# Substitutions in a minibinder against plasmid pRiA4b ORF-3-like protein

The target is plasmid pRiA4b ORF-3-like protein.

Target sequence: MVLKSTTKRRSPTILQFRIFLKDVSPMVWRRVQVPSTMTLREFHGVLQVVMGWESIHLYQFVIRTVRYGSWETAANSPKVALDDLKLGKGSRFLYEYDLNIPWEHEIRLEERGSVKPETRYPNCPGGDGNCPQEDCGGPEGWMWRQDNAFGYEMVEDGGDAGRCVAPAVP

Starting binder sequence: MNIKMLALLIPKETPLSNGDKEVEFRVMYLDEDTDKYIILTVTAIVPKDKNVQDEVYKIADEILEELRKQ

The predicted pose of the binder on its target:
Amino acid sequence: MVLKSTTKRRSPTILQFRIFLKDVSPMVWRRVQVPSTMTLREFHGVLQVVMGWESIHLYQFVIRTVRYGSWETAANSPKVALDDLKLGKGSRFLYEYDLNIPWEHEIRLEERGSVKPETRYPNCPGGDGNCPQEDCGGPEGWMWRQDNAFGYEMVEDGGDAGRCVAPAVP
Amino acid sequence: MNIKMLALLIPKETPLSNGDKEVEFRVMYLDEDTDKYIILTVTAIVPKDKNVQDEVYKIADEILEELRKQ
């Protein structure tokens, strides 16, 4: 028998997620790789960084109908590790930021893998699309601005969509 | 005092005519005692003979130490 141990207790895995910003065109997406030991609280921070946002609004994750996030929303504590959520490849869940004028993200688990030597996590190995400014009036505001900025670039770039490489930090 | 670095992203590197690089990076720290996030956007000039990631992490670590002294 191959000496594979069940290492859940001591060895983190790397989770690769695809993040799609909903109701926005052109498509805005990011790919991140994070340790499975990361909590949803910490994952919120990673999501804010890759979207170019400042974490100034409330947030929540909705995972199999359970809400985790800002205490002000009566959600469950976000101090839950991703590993404890028992996500399988292809699992999808929702991340909402700014609960008054929400930015909704679909997050999909693409891959699980081992920690690679010499690689820092979290990192952002891919992405596309310019992220909206977080206070531009939500998806409707962003889409209106793009439709009404015909002929000239009048929208400030909320994030650099072409470079989503973030060095890993534990 | 109980602050950790959560994430660091380098969205832009711009080569300068002398071979140096102007690097913009974003770094997020979490104050674990208050649950507050601290996000900074930093621009630095990295000499051509230095590795960009190494220099960026060096700067981010220096900032972390200063934050911890508050």
């Amino acid at each position: 028998m191959v000496l594979k141990s069940t290492t859940k207790r001591r060895s983190p895995t790397i989770l690769q997620f695809r993040i799609f910003l909903k109701d926005v065109s052109p498509m805005v997406w990011r790919r991140v790789q994070v340790p499975s030991t990361m909590t949803l609280r910490e994952f919120h921070g990673v999501l804010q960084v890759v979207m170019g946002w400042e974490s100034i609004h409330l947030y929540q994750f909705v995972i199999r109908t359970v809400r985790y996030g800002s205490w002000e929303t009566a959600a469950n504590s976000p101090k839950v590790a991703l590993d404890d959520l028992k996500l399988g490849k292809g699992s999808r869940f929702l991340y909402e930021y700014d609960l008054n004028i929400p930015w909704e993200h679909e997050i999909r688990l693409e891959e699980r893998g081992s920690v690679k030597p010499e690689t820092r996590y979290p990192n952002c190995p891919g992405g596309d699309g310019n992220c909206p400014q977080e206070d531009c009036g939500g998806p409707e505001g962003w889409m209106w601005r793009q439709d009404n900025a015909f002929g000239y670039e009048m929208v400030e770039d909320g994030g650099d969509a072409g470079r989503c490489v973030a060095p890993a930090v534990p | 005092m109980n602050i950790k670095m959560l994430a660091l992203l380098i969205p832009k590197e711009t080569p300068l005519s002398n071979g140096d690089k102007e690097v913009e990076f974003r770094v997020m720290y979490l104050d674990e005692d208050t649950d507050k996030y601290i996000i900074l956007t930093v621009t630095a000039i990295v000499p051509k003979d230095k590795n960009v990631q190494d220099e960026v992490y060096k700067i981010a670590d220096e900032i972390l130490e200063e934050l911890r002294k508050q």

All structures and binding outcomes here are computed, and none has been measured.

## The binder's sheet and helix

The expected effect of I10->A is that binding gets neither stronger nor weaker. On the binder's first strand, I10 only grazes target R163 and V165, so there seems little to lose when alanine falls out of reach. Binder L9 also stops packing against target C164. The starting design remains the parent sequence, on which the next design is built.

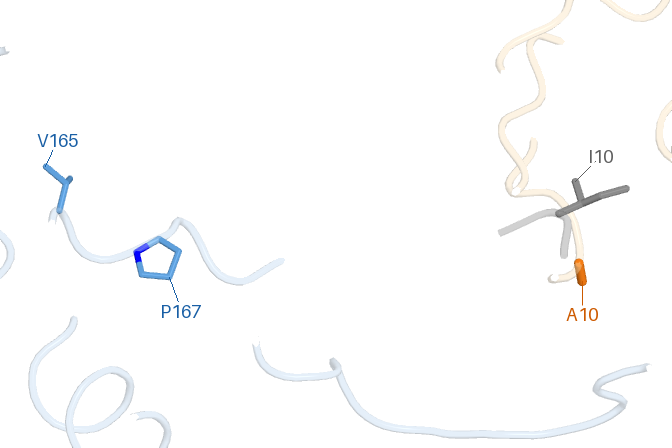
I10->A, with the old side chain gray, the new one orange, and target V165 and P167 blue. These views use one predicted model apiece and draw its polar contacts as dashes; the text counts only contacts that most of the models share.

For A7->E, I10->T, E13->D and Y57->K together, the computed verdict is destabilizing for binding. In the parent, A7 rests against target V49 and the helix residue Y57 against target P167, while I10 and E13 are peripheral. The variant cannot be placed reliably and is dropped. Putting a carboxylate against valine is a plausible cause, though no substitution is isolated.

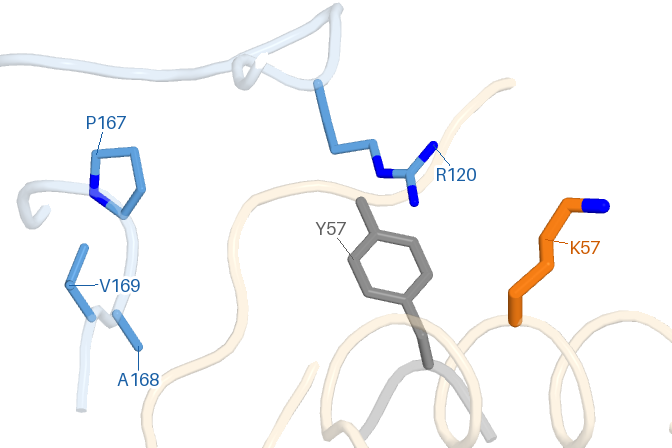
Y57->K, with target R120, P167, A168 and V169.

With K12->W, R26->N and Q53->F, the predicted outcome is a loss of affinity. No dependable binding mode emerges, and the parent stays. Of the original residues, only R26, on the second strand, steadily engages the target: it lies against G52, hydrogen-bonds to the W53 backbone and forms a salt bridge with E54. A short, neutral asparagine probably cannot do the same work.

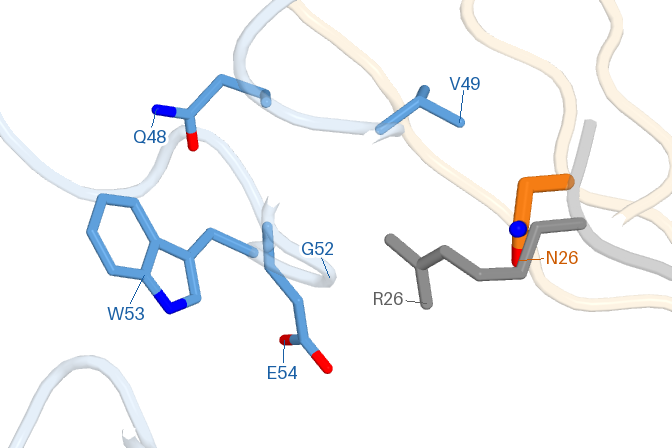
R26->N, with target G52, W53 and E54.

Altering the binder by M28->D, I39->Y and Y57->W is predicted to loosen its grip. In the parent, M28 covers target G45 and V49, I39 meets target E54, and Y57 meets target P167. The variant has no trustworthy placement and is set aside. Burying aspartate in place of methionine could be costly, but the larger aromatics may contribute.

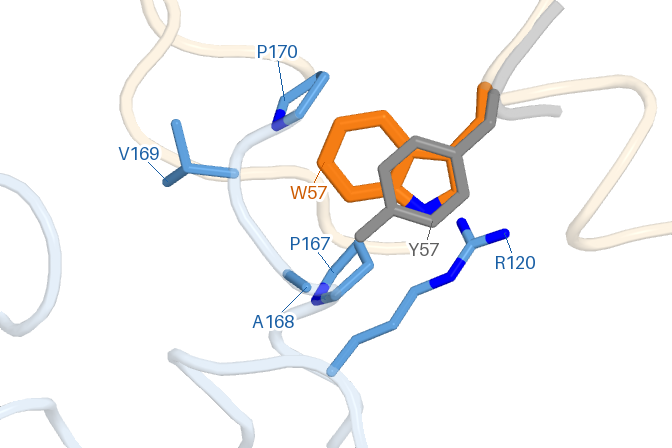
Y57->W, with target R120 and P167 through P170.

Our calculations indicate that D35->Q disfavors complex formation. D35, on the binder's third strand, packs against target R41 and forms a salt bridge with it. Glutamine leaves the binding mode uncertain. Since this substitution comes alone, it suggests that the charge pair matters, and the parent keeps D35.

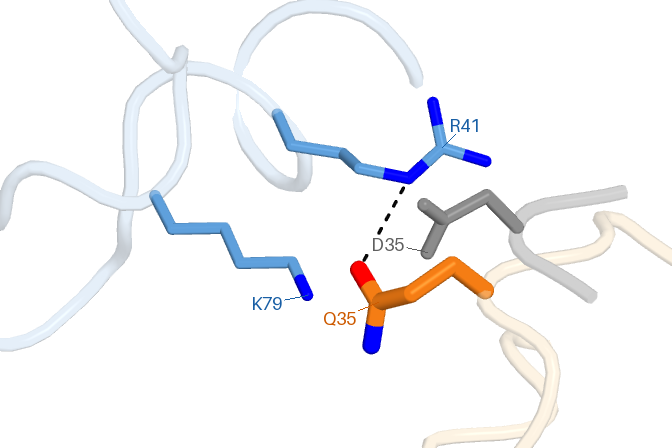
D35->Q, with target R41 and K79.

## Around target R163, E54 and R120

Given E13->I, the model expects improved binding. Both side chains merely brush target R163 from the first strand, and packing is lost between binder D35 and target R41 and between binder Y57 and target P167. The contacts do not explain the gain. This design becomes the parent sequence.

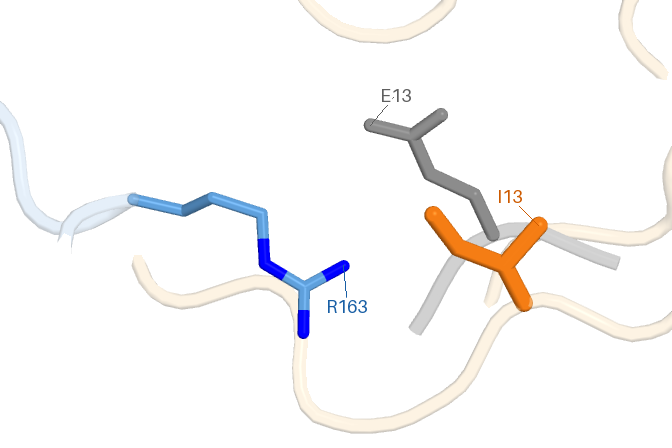
E13->I, with target R163.

The predicted effect of I13->V, E24->R and I39->P is much stronger binding. V13 has no steady partner, R24 just reaches target D157 where E24 made no lasting contact, and P39 lies against target E54 as isoleucine did.

The binder also shifts. Its Y37 gains a hydrogen bond to target Y59, while its R26 loses hydrogen bonds to the target backbone at V49 and W53 and the salt bridge to target E54. The benefit may lie in this reseating, but no single substitution can be credited. All three are carried forward.

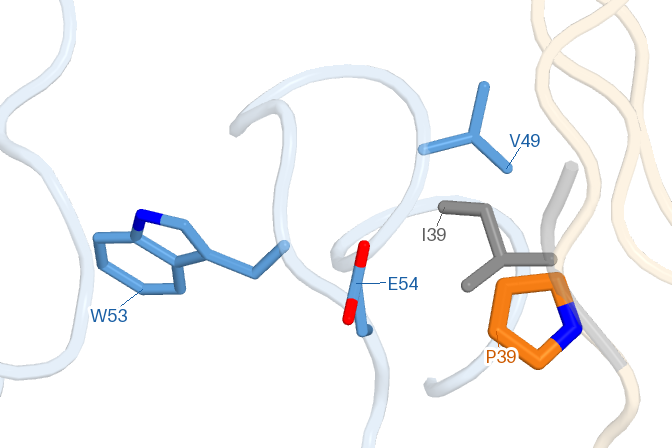
I39->P, with target V49, W53 and E54.

For Y57->H, the computed verdict is neutral for binding. This helix position now rests against target R120, and either ring seems to offer the arginine an adequate surface. Binder Y37 adds packing against target Y59 without evident benefit, and the parent is unchanged.

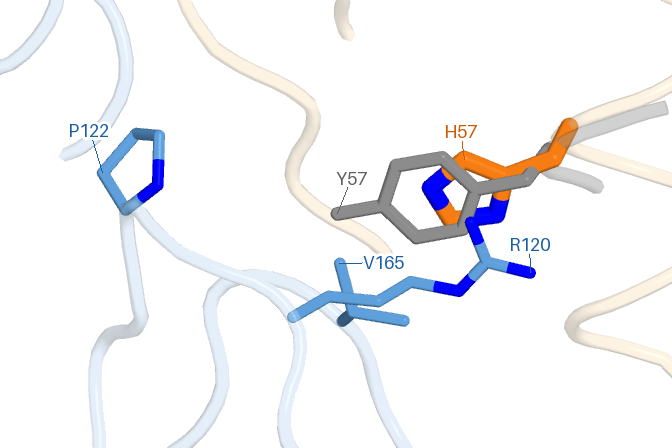
Y57->H, with target R120, P122 and V165.

## The target helix at R41

With R26->N, Y37->Q, Q53->F and Y57->D, the predicted outcome is a large loss of affinity. Q37 keeps the hydrogen bond to the target R41 backbone but loses tyrosine's packing against target R41 and G45 and its bond to target Y59. N26 only skims target G52, where arginine packed, and binder E32 loses its backbone hydrogen bond with target R41.

There are gains too: F53 extends its position's packing from target P167 to A166, and salt bridges join D57 to target R120 and D35 to target K79. These apparently cannot offset a poorer fit along the sheet, and the design is discarded.

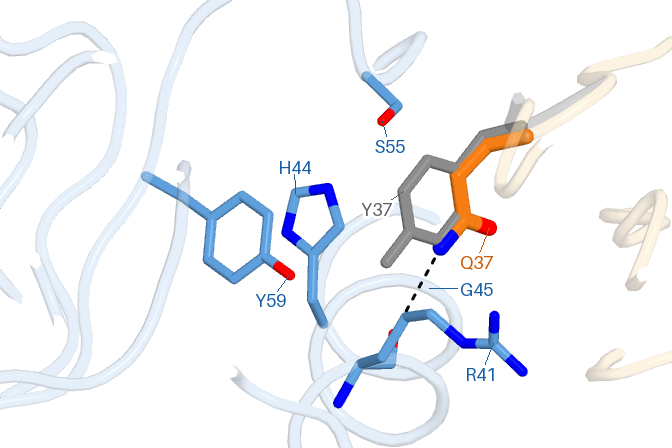
Y37->Q, with target R41, H44, G45, S55 and Y59.

Altering the binder by I10->V, P11->T, E32->L and Y57->H is predicted to tighten its grip. The loop residue E32 pairs with target R41 but also sits near the negative charge of target E42. Leucine keeps the backbone hydrogen bond and removes both attraction and repulsion, possibly a favorable trade. V10 and T11 lightly touch target V165, P11's contact with target G159 goes, and H57 stays against target R120.

The binder shifts again, packing K4 against target E42 and restoring R26's bond to the target W53 backbone. All four substitutions enter the parent sequence, with their separate contributions unresolved.

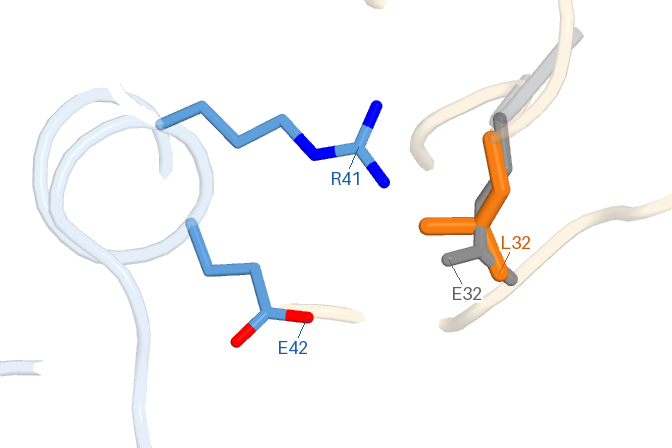
E32->L, with target R41 and E42.

## Along the binder's first strand

Our calculations indicate that M5->Q is neutral toward complex formation. Neither side chain holds a contact with the target, which probably explains why the added polarity makes no difference. The parent keeps M5.

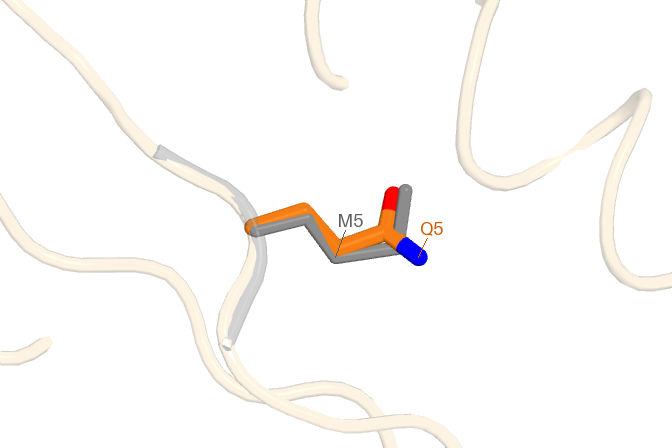
M5->Q, with no target residue near enough to draw.

Given K12->R, the model expects essentially unaltered binding. Lysine grazes target V165, whereas arginine forms a salt bridge with target D160. A charge pair at the rim may gain little over contact with water, and the substitution is not kept.

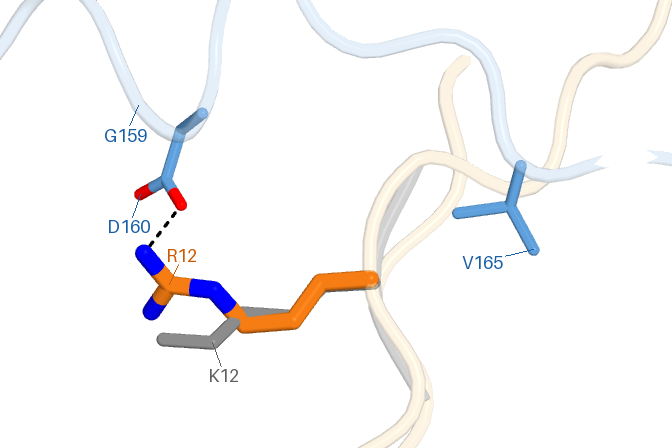
K12->R, with target G159, D160 and V165.

The predicted effect of L9->A, Q53->S and D54->Y is weaker binding. L9 fits against target V49 and V50, while alanine scarcely reaches V49. On the binder's helix, Y54 forfeits aspartate's salt bridge with target R120, and position 53 trades one glancing contact for another. The binder moves, and its R26 switches backbone partners from target W53 to G52. Lost hydrophobic packing, the lost charge pair or both could be responsible. The parent stands.

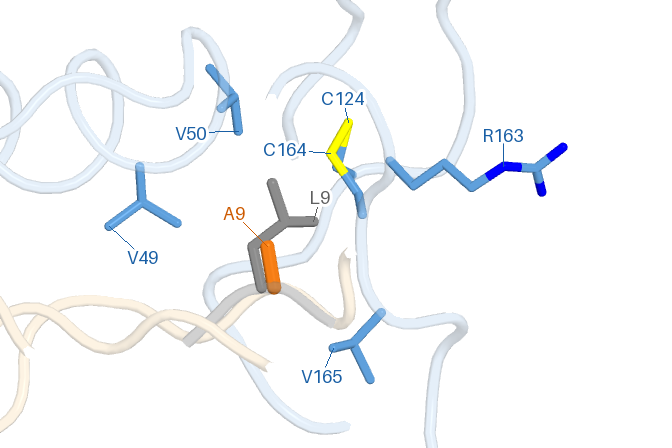
L9->A, with target V49, V50, C124 and C164.

For M5->Q, K12->R and Q53->N, the computed verdict is neutral. Faint contacts with target V165 and R120 disappear, and none of the new side chains finds a steady partner, although binder L9 regains target C164. R12 makes no salt bridge this time, suggesting that its pairing is marginal. Nothing is carried forward.

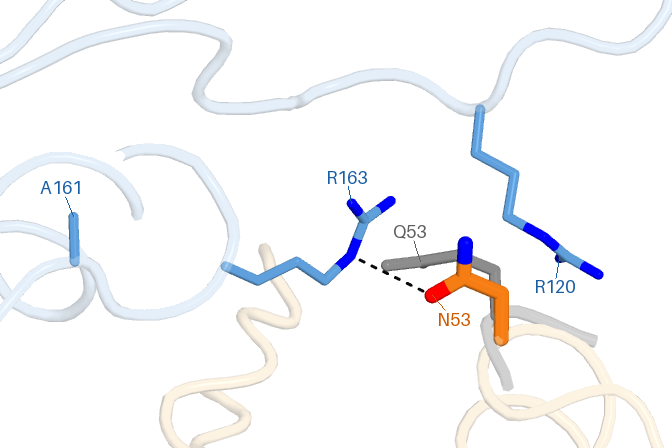
Q53->N, with target R120, A161 and R163.

## The target surface from R41 to V49

With L6->V, K12->R and T14->E, the prediction is no real change in affinity. Valine preserves leucine's packing against target E42 and adds target G45, so a smaller aliphatic residue seems sufficient. R12 only brushes target D160 and V165, and position 14 has no steady contact before or after. The parent is retained.

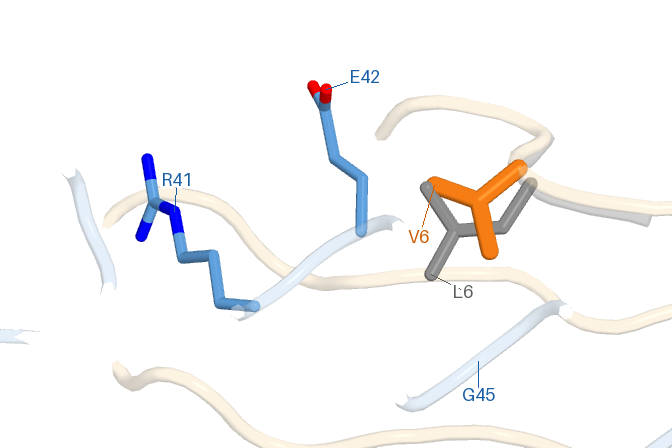
L6->V, with target R41, E42 and G45.

Altering the binder by T11->Y, L32->W, Y37->S and H57->Q is predicted to loosen its grip greatly. S37 hydrogen-bonds to target R41 and S55 but loses all the ring's packing and the bond to target Y59. W32 trades the backbone bond with target R41 for packing against target E42 and K79, Y11 meets target A161, and Q57 nearly loses target R120. As the binder shifts, its K4 stops packing against target E42.

Replacing Y37 again accompanies a large predicted loss, which implicates the ring without isolating it. This design is dropped.

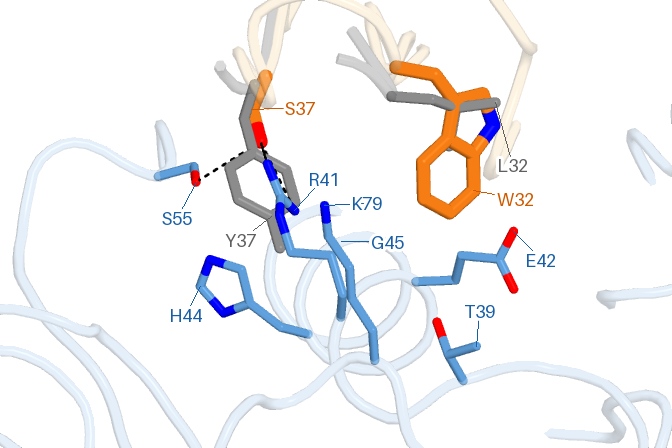
Y37->S and L32->W, with target R41, E42, H44, G45, S55 and K79.

Our calculations indicate that A7->S disfavors complex formation. Serine retains alanine's packing against target V46 and V49 and adds a hydrogen bond to the target G45 backbone, while binder R24 gains a salt bridge with target D160. Stripping water from a hydroxyl beside these valines may cost more than the new bonds return. The parent keeps A7.

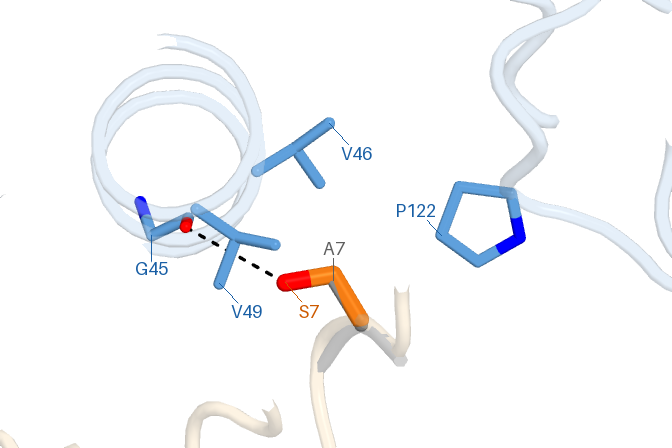
A7->S, with target G45, V46, V49 and P122.

## The whole interface

The best design carries I10->V, P11->T, E13->V, E24->R, E32->L, I39->P and Y57->H. Its interface is modelled with confidence, and its predicted binding is far better than that of the starting design.

Final binder sequence: MNIKMLALLVTKVTPLSNGDKEVRFRVMYLDLDTDKYIPLTVTAIVPKDKNVQDEVHKIADEILEELRKQ

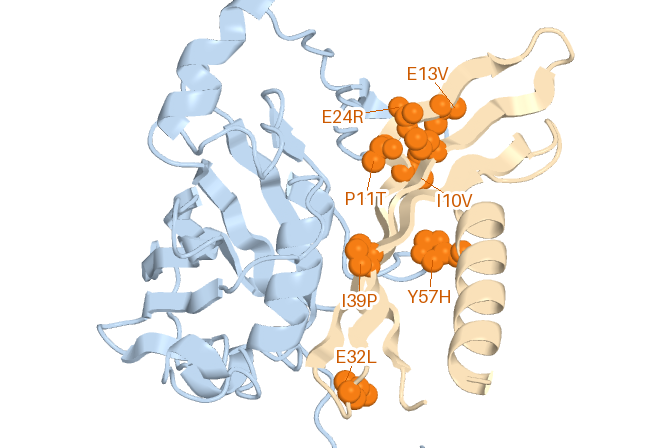
The final complex, with the target pale blue, the binder pale orange, and side chains that differ from the start as orange spheres.

The predictions favor a sheet that lays nonpolar side chains along the target helix from R41 to V50: a small A7, larger L9, M28 and L30, and leucine or valine at position 6. Beside them they favor Y37, whose ring packs against target R41, H44, G45 and S55, and which hydrogen-bonds to the target R41 backbone and Y59.

Complementary charges surround this patch, with binder K4 and R26 pairing with target E42 and E54, and binder D35 and D54 with target R41 and R120. Uncharged L32 and P39 belong to favored combinations, and either tyrosine or histidine serves at position 57.

The predictions argue most directly against polarity at binder position 7 and against neutralizing D35. With less certainty, because the substitutions come in groups, they disfavor shortening L9, R26 or Y37, charging position 28 and replacing D54. An added salt bridge at the rim is not by itself expected to improve binding.